The starting design is a nanobody (VHH) modelled against MioC, an FMN-binding protein from Vibrionaceae.

Target sequence: MKELTLITGSTLGGAEYVGDHLAELLEQEGYNVNVINEGELGDVTNATHLLLVTSTHGAGDYPDNLAPMMAALKASKPDLTSLKYAIIAIGDSSYDTFCGAGKAASVLFKSLGARESAPMLEIDILDQPLPEEPAEVWLSQHKLAICE

Starting design: QVQLQESGGGLVQPGGSLRLSCAASGFTISSAFMYWVRQAPEKGLEWVSTIFPRNGKTYYKDSVKGRFTVSRDNAKNTLYLQMNSLKPEDAAQYYCAKAEHFIVSRPSLPWLFEYRGQGTQVTVSS

The nanobody lays CDR2 against a target helix, where its Phe52 rests on Tyr17, its Tyr59 hydrogen-bonds to Asp20 and its Lys57 pairs with Glu24. Framework residue Trp47 covers the target's Thr11 and Leu12, while CDR3 spreads over the loops bearing Leu12, Asp64, Tyr95 and Ile125. All structures and binding effects here are model predictions, and experiments might show otherwise. Each mutant is made from the working design, the best one so far, and compared with it.

Per the model, Val104Phe in CDR3 probably impairs recognition of the target. The valine lies against the target's Ile125, whereas the phenylalanine mutant cannot be placed with confidence. The ring may be hard to accommodate in this background, and the starting design is retained.

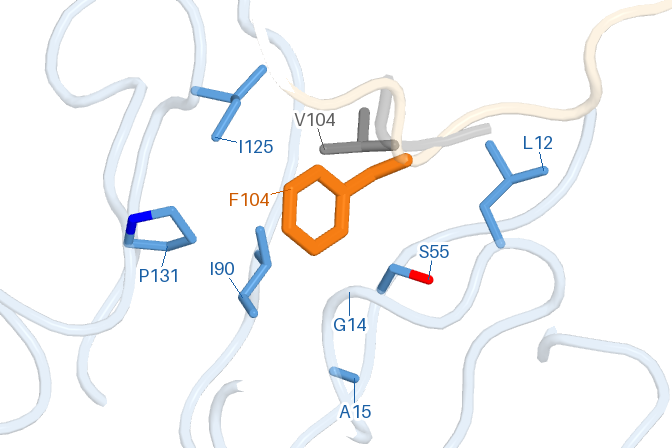
Val104Phe, with the old side chain gray, the new one orange and target residues, including Ile90, Ile125 and Pro131, blue. These views use one predicted model apiece and draw its polar contacts as dashes; the description keeps to bonds found in a majority of the models.

For Leu109Tyr in CDR3, predicted binding shows no clear movement. The leucine only grazes the target's Leu12, and the tyrosine finds no lasting partner, although the binder's Pro107 now reaches Leu12. The position appears peripheral, and the mutation is not kept.

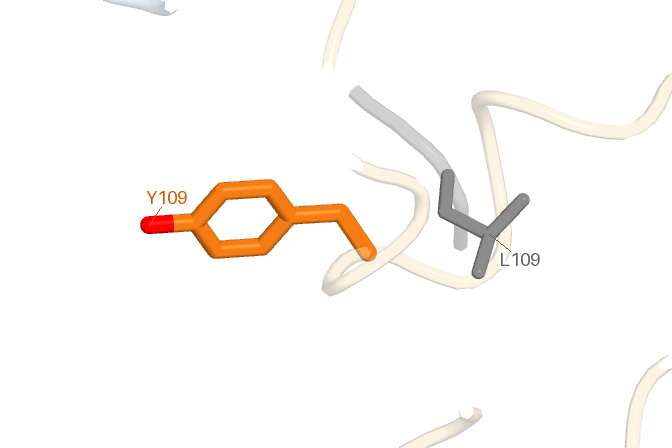
Leu109Tyr, with the old binder overlaid on the new pose and no target residue near enough to draw.

By the model's reckoning, the CDR3 mutant Arg106Glu is a stronger binder than the working design. Arginine leans on the target's His57 and forms a salt bridge with Asp64, while glutamate merely brushes Thr11 and Leu12. The binder's Leu109 also settles onto Leu12. Removing the long arginine may let the loop sit better, though the contacts do not fully explain the gain. This mutant becomes the working design.

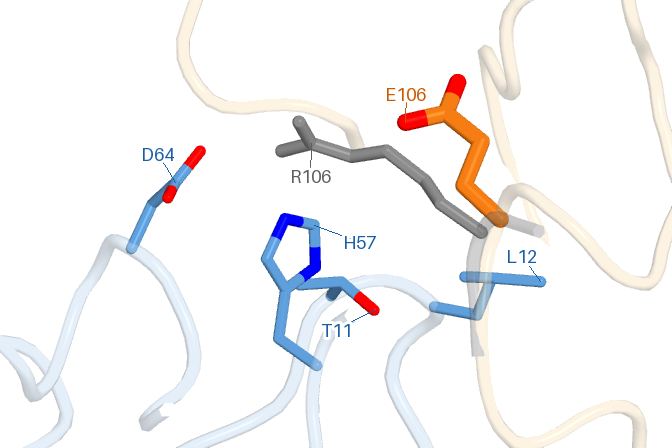
Arg106Glu with the target's Thr11, Leu12, His57 and Asp64.

Ser108Asp, also in CDR3, probably leaves recognition intact, according to the model. Both side chains hydrogen-bond to the target's Tyr95, and aspartate adds some packing against it. Elsewhere, the binder's Asn55 gains a hydrogen bond to Tyr17 and its Val104 leaves Gly91. With no evident net benefit, serine stays.

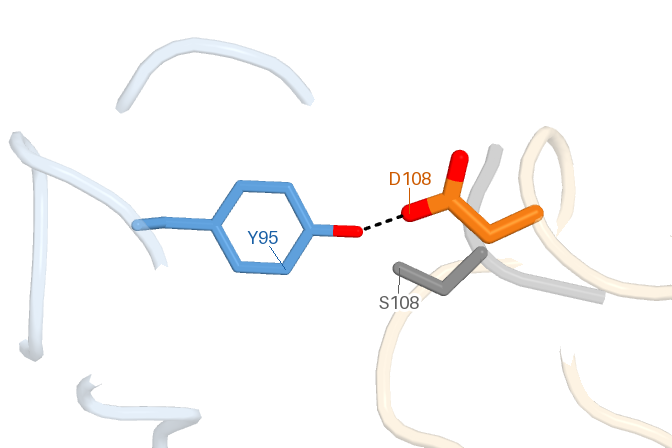
Ser108Asp beside the target's Tyr95.

With Phe52Glu and Lys57Pro together in CDR2, predicted binding moves sharply downward. Both original residues lie on the target's Tyr17, and the lysine also pairs with Glu24; the mutant has no reliable pose. Glutamate brings negative charge toward an acidic helix and proline restricts the backbone, so either could be responsible. Neither is kept.

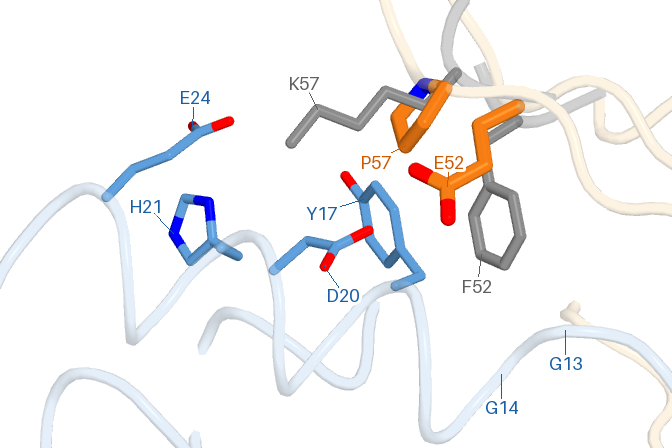
Phe52Glu and Lys57Pro overlaid on the earlier pose, with the target's Tyr17, Asp20 and Glu24.

The model rates the CDR3 mutant His101Phe a weaker binder than the working design. Either ring rests on the target's Pro129, but in the mutant the binder's Phe102 and Leu109 both lose touch with Leu12. The cost therefore seems to arise elsewhere in the loop, and histidine is retained.

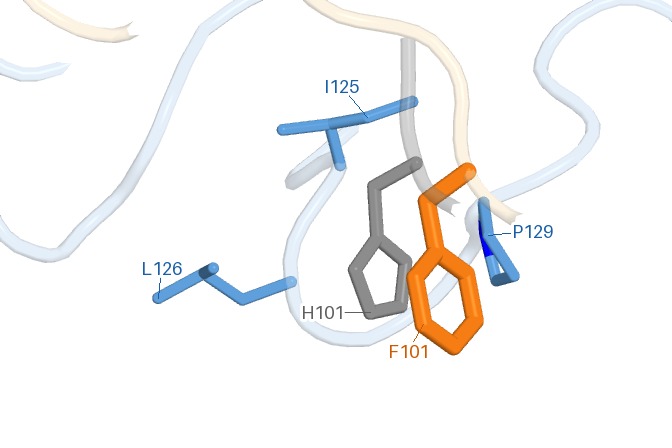
His101Phe near the target's Ile125, Leu126 and Pro129.

Per the model, Arg54Glu with Asn55Arg in CDR2 probably leaves recognition much as it was. Arg54 forms salt bridges with the target's Glu132 and Glu133, and Asn55 skims Tyr17. Neither replacement holds a steady contact, although the binder's Glu106 gains packing on Leu12. The bridges may be worth little, as is common for ion pairs exposed to water. The working design is unchanged.

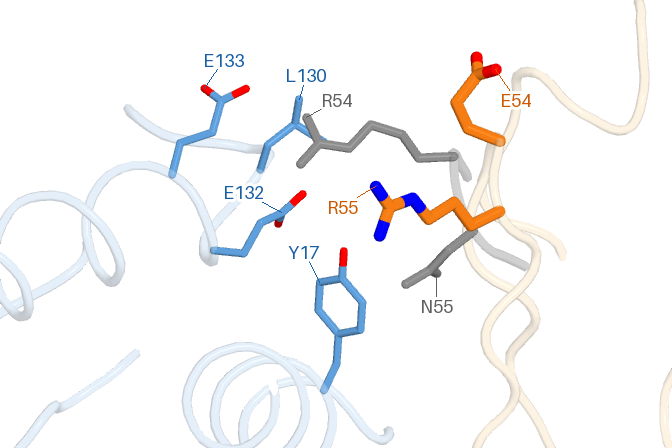
Arg54Glu and Asn55Arg with the target's Tyr17, Leu130, Glu132 and Glu133.

For Phe52Ile in CDR2 combined with Val104Phe in CDR3, the direction of predicted binding is steeply upward. Isoleucine keeps the contact with the target's Tyr17 but gives up Gly13. Where valine touched Gly91 and Ile125, Phe104 lies among Gly14, Tyr17, Val18, Ile125 and Pro131, a largely nonpolar site suited to an aromatic ring.

The pose shifts as well. The binder's Phe33 moves from Leu130 to Tyr17, its Asn55 hydrogen-bonds to Glu24 and its Lys57 pairs with Asp20, while its Thr50 and Arg54 release the Leu12 backbone and Glu132, respectively. Since Val104Phe alone fares worse in the starting design, a smaller residue at position 52 may permit the pose that seats the ring. However, Phe52Ile is not tested alone, and Glu106 is now present too. Both mutations are carried forward.

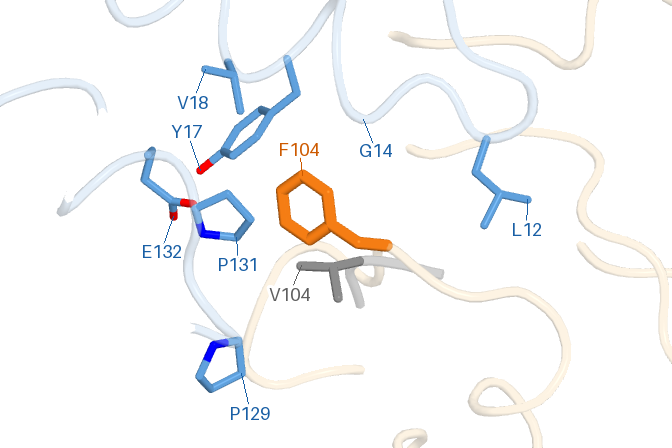
Val104Phe, with the old binder overlaid on the new pose, among the target's Gly14, Tyr17, Val18 and Pro131.

By the model's reckoning, the CDR3 double mutant His101Ser and Glu106Pro is a far weaker binder than the working design. Serine scarcely reaches the target's Leu130, on which histidine rests. Proline preserves the contact with Leu12, but the binder's Asp62 loses its hydrogen bond to Asn65. Lost packing and a stiffened loop are both plausible causes, and the pair is dropped.

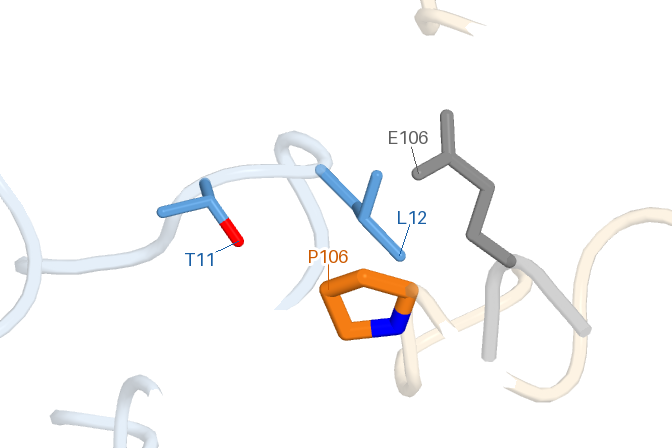
Glu106Pro beside the target's Thr11 and Leu12.

Glu106Ile with Trp111Ser, both in CDR3, probably enhances recognition in the model. Isoleucine lies on the target's Leu12 as glutamate did, and the binder's Pro107 gains contact with Tyr95. Neither tryptophan nor serine at position 111 engages the target steadily. A nonpolar partner for Leu12 is an attractive explanation, but an indirect effect of Ser111 on the loop cannot be excluded. Both enter the working design.

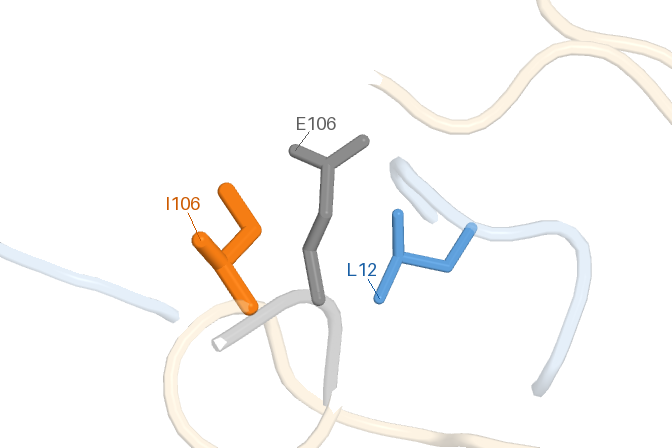
Glu106Ile beside the target's Leu12.

Phe104Ala in CDR3 sends predicted binding far downward. Alanine retains only the target's Ile125, abandoning Gly14, Tyr17, Val18 and Pro131. The binder's framework also loses contacts, Trp47 with Gly13 and Asp62 with Asn65. This single mutation isolates the ring's contribution and suggests that filling the site supports the wider interface. Phenylalanine stays.

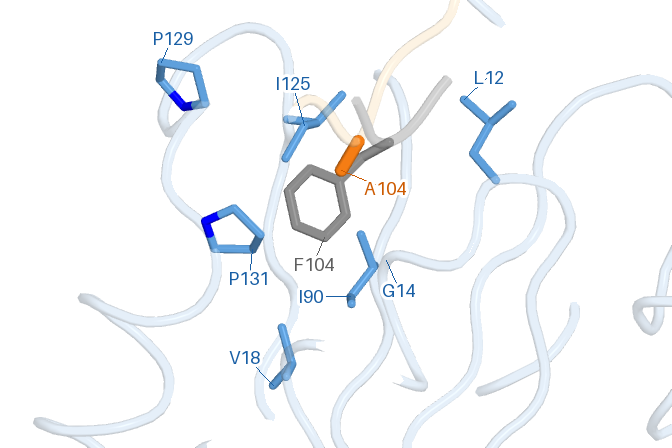
Phe104Ala among the target's Gly14, Val18, Ile125 and Pro131.

The mutant carrying Phe104Asp and Ile106Val in CDR3 is computed to bind far more weakly than the working design. In a shifted pose, aspartate hydrogen-bonds to the target's Ser10, Ser55 and the backbone from Thr11 to Ala15, while valine trades Leu12 for Thr11 and His57. The binder's Phe33, Asn55 and Lys57 lose contacts along the helix. The new hydrogen bonds may not repay the lost packing and the cost of stripping water from a carboxylate, although the valine's share is unknown. Both are set aside.

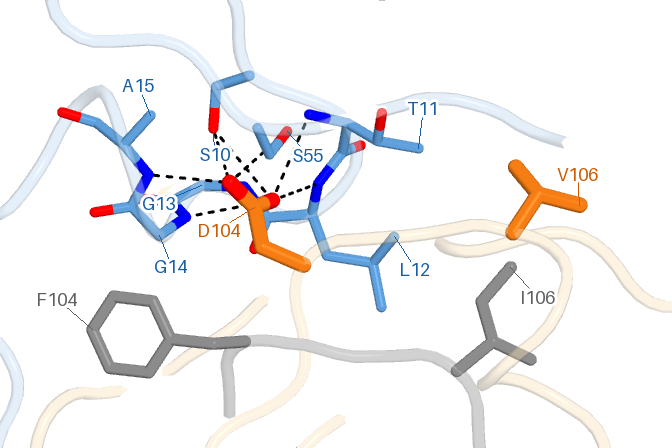
Phe104Asp and Ile106Val with the target's Ser10 to Ala15 and Ser55.

Per the model, Tyr59Arg in CDR2 with Phe104Ile in CDR3 probably impairs recognition severely. Arginine forms a salt bridge with the target's Glu16 but forfeits the tyrosine's contacts with Tyr17 and Asp20. Isoleucine lies against Ile90, Gly91 and Ile125, no longer touching the helix, and the pose shifts. Hydrophobicity alone may be insufficient at position 104, but the two effects cannot be separated. Neither mutation is adopted.

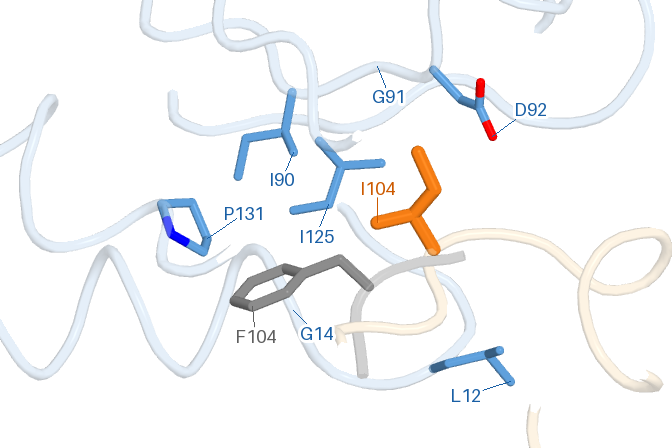
Phe104Ile near the target's Ile90, Gly91 and Ile125.

For Ile52Phe in CDR2 with His101Tyr in CDR3, predicted binding falls a long way. Position 52 still touches the target's Tyr17, while position 101 moves from Leu130 to Pro129. The pose regains features of the starting one, as the binder's Arg54 returns to Glu132 and its Phe33 leaves Tyr17. This fits the idea that Phe52 and Phe104 are poorly compatible, though Tyr101 may contribute. The working design stands.

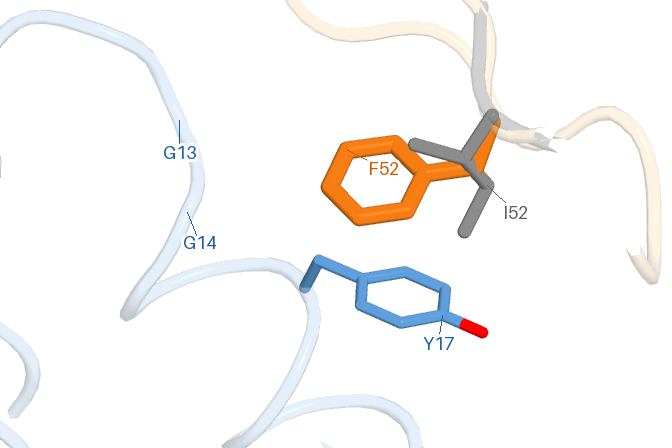
Ile52Phe, with the old binder overlaid on the new pose, beside the target's Gly13, Gly14 and Tyr17.

The model reckons the CDR2 double mutant Ile52Leu and Lys57Glu a much weaker binder than the working design. Leucine still meets the target's Tyr17, but glutamate loses the lysine's salt bridge to Asp20 and finds no substitute. The binder's Phe33 and Asn55 also release Tyr17 and Glu24. Repulsion from the acidic helix is a likely cause, though leucine's different shape may matter too. The pair is rejected.

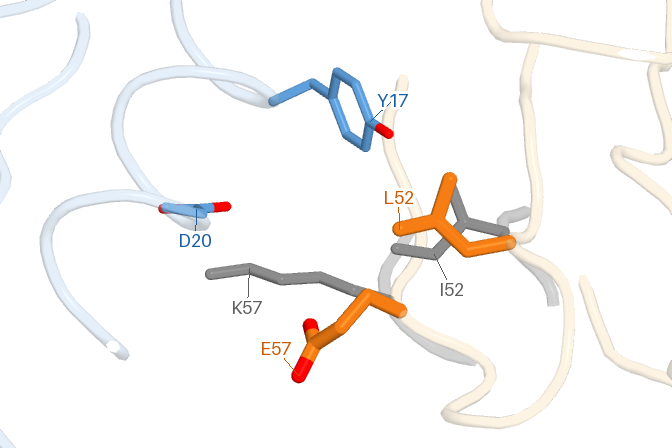
Lys57Glu and Ile52Leu with the target's Tyr17 and Asp20.

Tyr59Met in CDR2 with Phe102Leu in CDR3 is predicted to impair recognition greatly. Methionine touches the target's Gly13 and Tyr17 but lacks the hydroxyl that bonds to Asp20. Leucine meets Pro131 in place of the ring's partners Gly13, Gly14 and Tyr17. The pose shifts, suggesting that one or both aromatic residues help hold the binder on the helix. Both original residues stay.

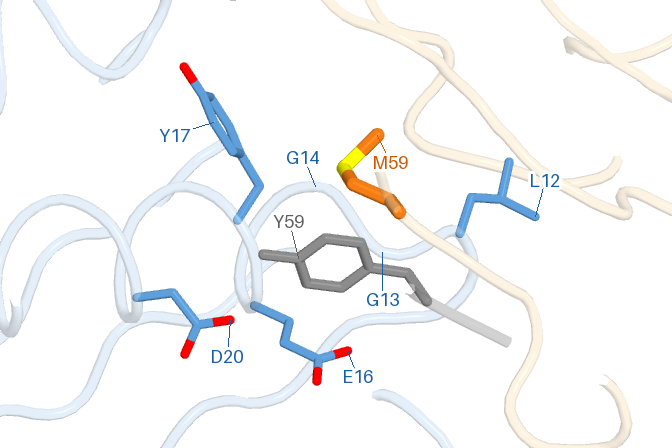
Tyr59Met near the target's Gly13, Glu16, Tyr17 and Asp20.

With Phe104Lys and Ser108Tyr in CDR3, computed binding heads sharply downward. Phe104 is enclosed between the target's helix and its Ile125 and Pro131, whereas Ser108 has no stable partner. The mutant yields no trustworthy pose, so its contacts cannot be read. A charge in the nonpolar site is a plausible cause, possibly compounded by the tyrosine's bulk, and neither mutation is kept.

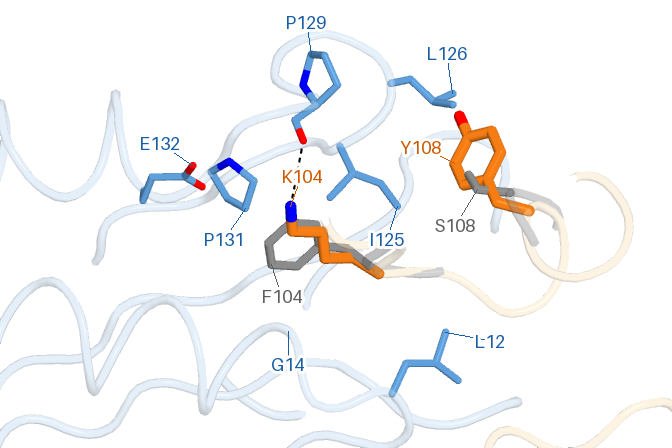
Phe104Lys and Ser108Tyr with the target's Leu12, Gly14, Ile125 and Pro131.

The best design of the series differs from the start by Phe52Ile, Val104Phe, Arg106Ile and Trp111Ser. It is predicted to bind far better than the starting design, and its interface is modelled with confidence.

Final design: QVQLQESGGGLVQPGGSLRLSCAASGFTISSAFMYWVRQAPEKGLEWVSTIIPRNGKTYYKDSVKGRFTVSRDNAKNTLYLQMNSLKPEDAAQYYCAKAEHFIFSIPSLPSLFEYRGQGTQVTVSS

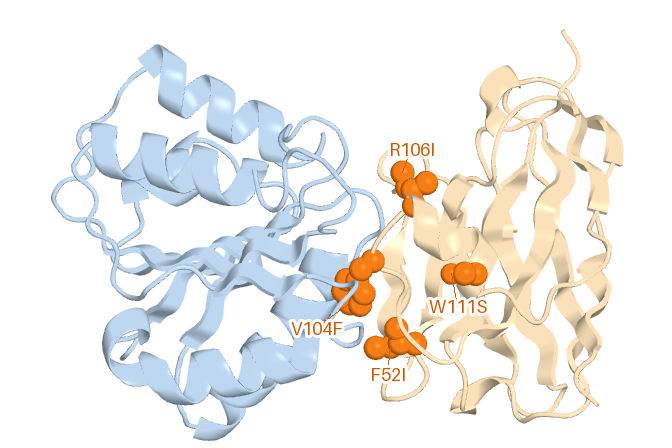
The whole final complex, with the target pale blue, the binder pale orange and side chains that differ from the start as orange spheres.

Against this target, the predictions favor a binder that surrounds Tyr17 and covers Leu12 with nonpolar side chains. The clearest preference is for phenylalanine at binder position 104, reaching the target's Val18, Ile125 and Pro131, in company with isoleucine at position 52. The binder's Phe33, Tyr59 and Phe102 complete the packing around Tyr17, while its Trp47 and Ile106 lie on Leu12. Histidine is the best supported residue at position 101. Along the helix, the target's Asp20 and Glu24 are matched by positive charges and hydrogen-bond donors from the binder's Arg54, Asn55, Lys57 and Tyr59.

The predictions disfavor a small or charged residue at binder position 104, phenylalanine at both 52 and 104, an acid at 57, and removal of the rings at 59 and 102, although much of that evidence comes from paired mutations. Extra salt bridges and hydrogen bonds bring no assured gain in the model, particularly when they come at the expense of packing against the helix.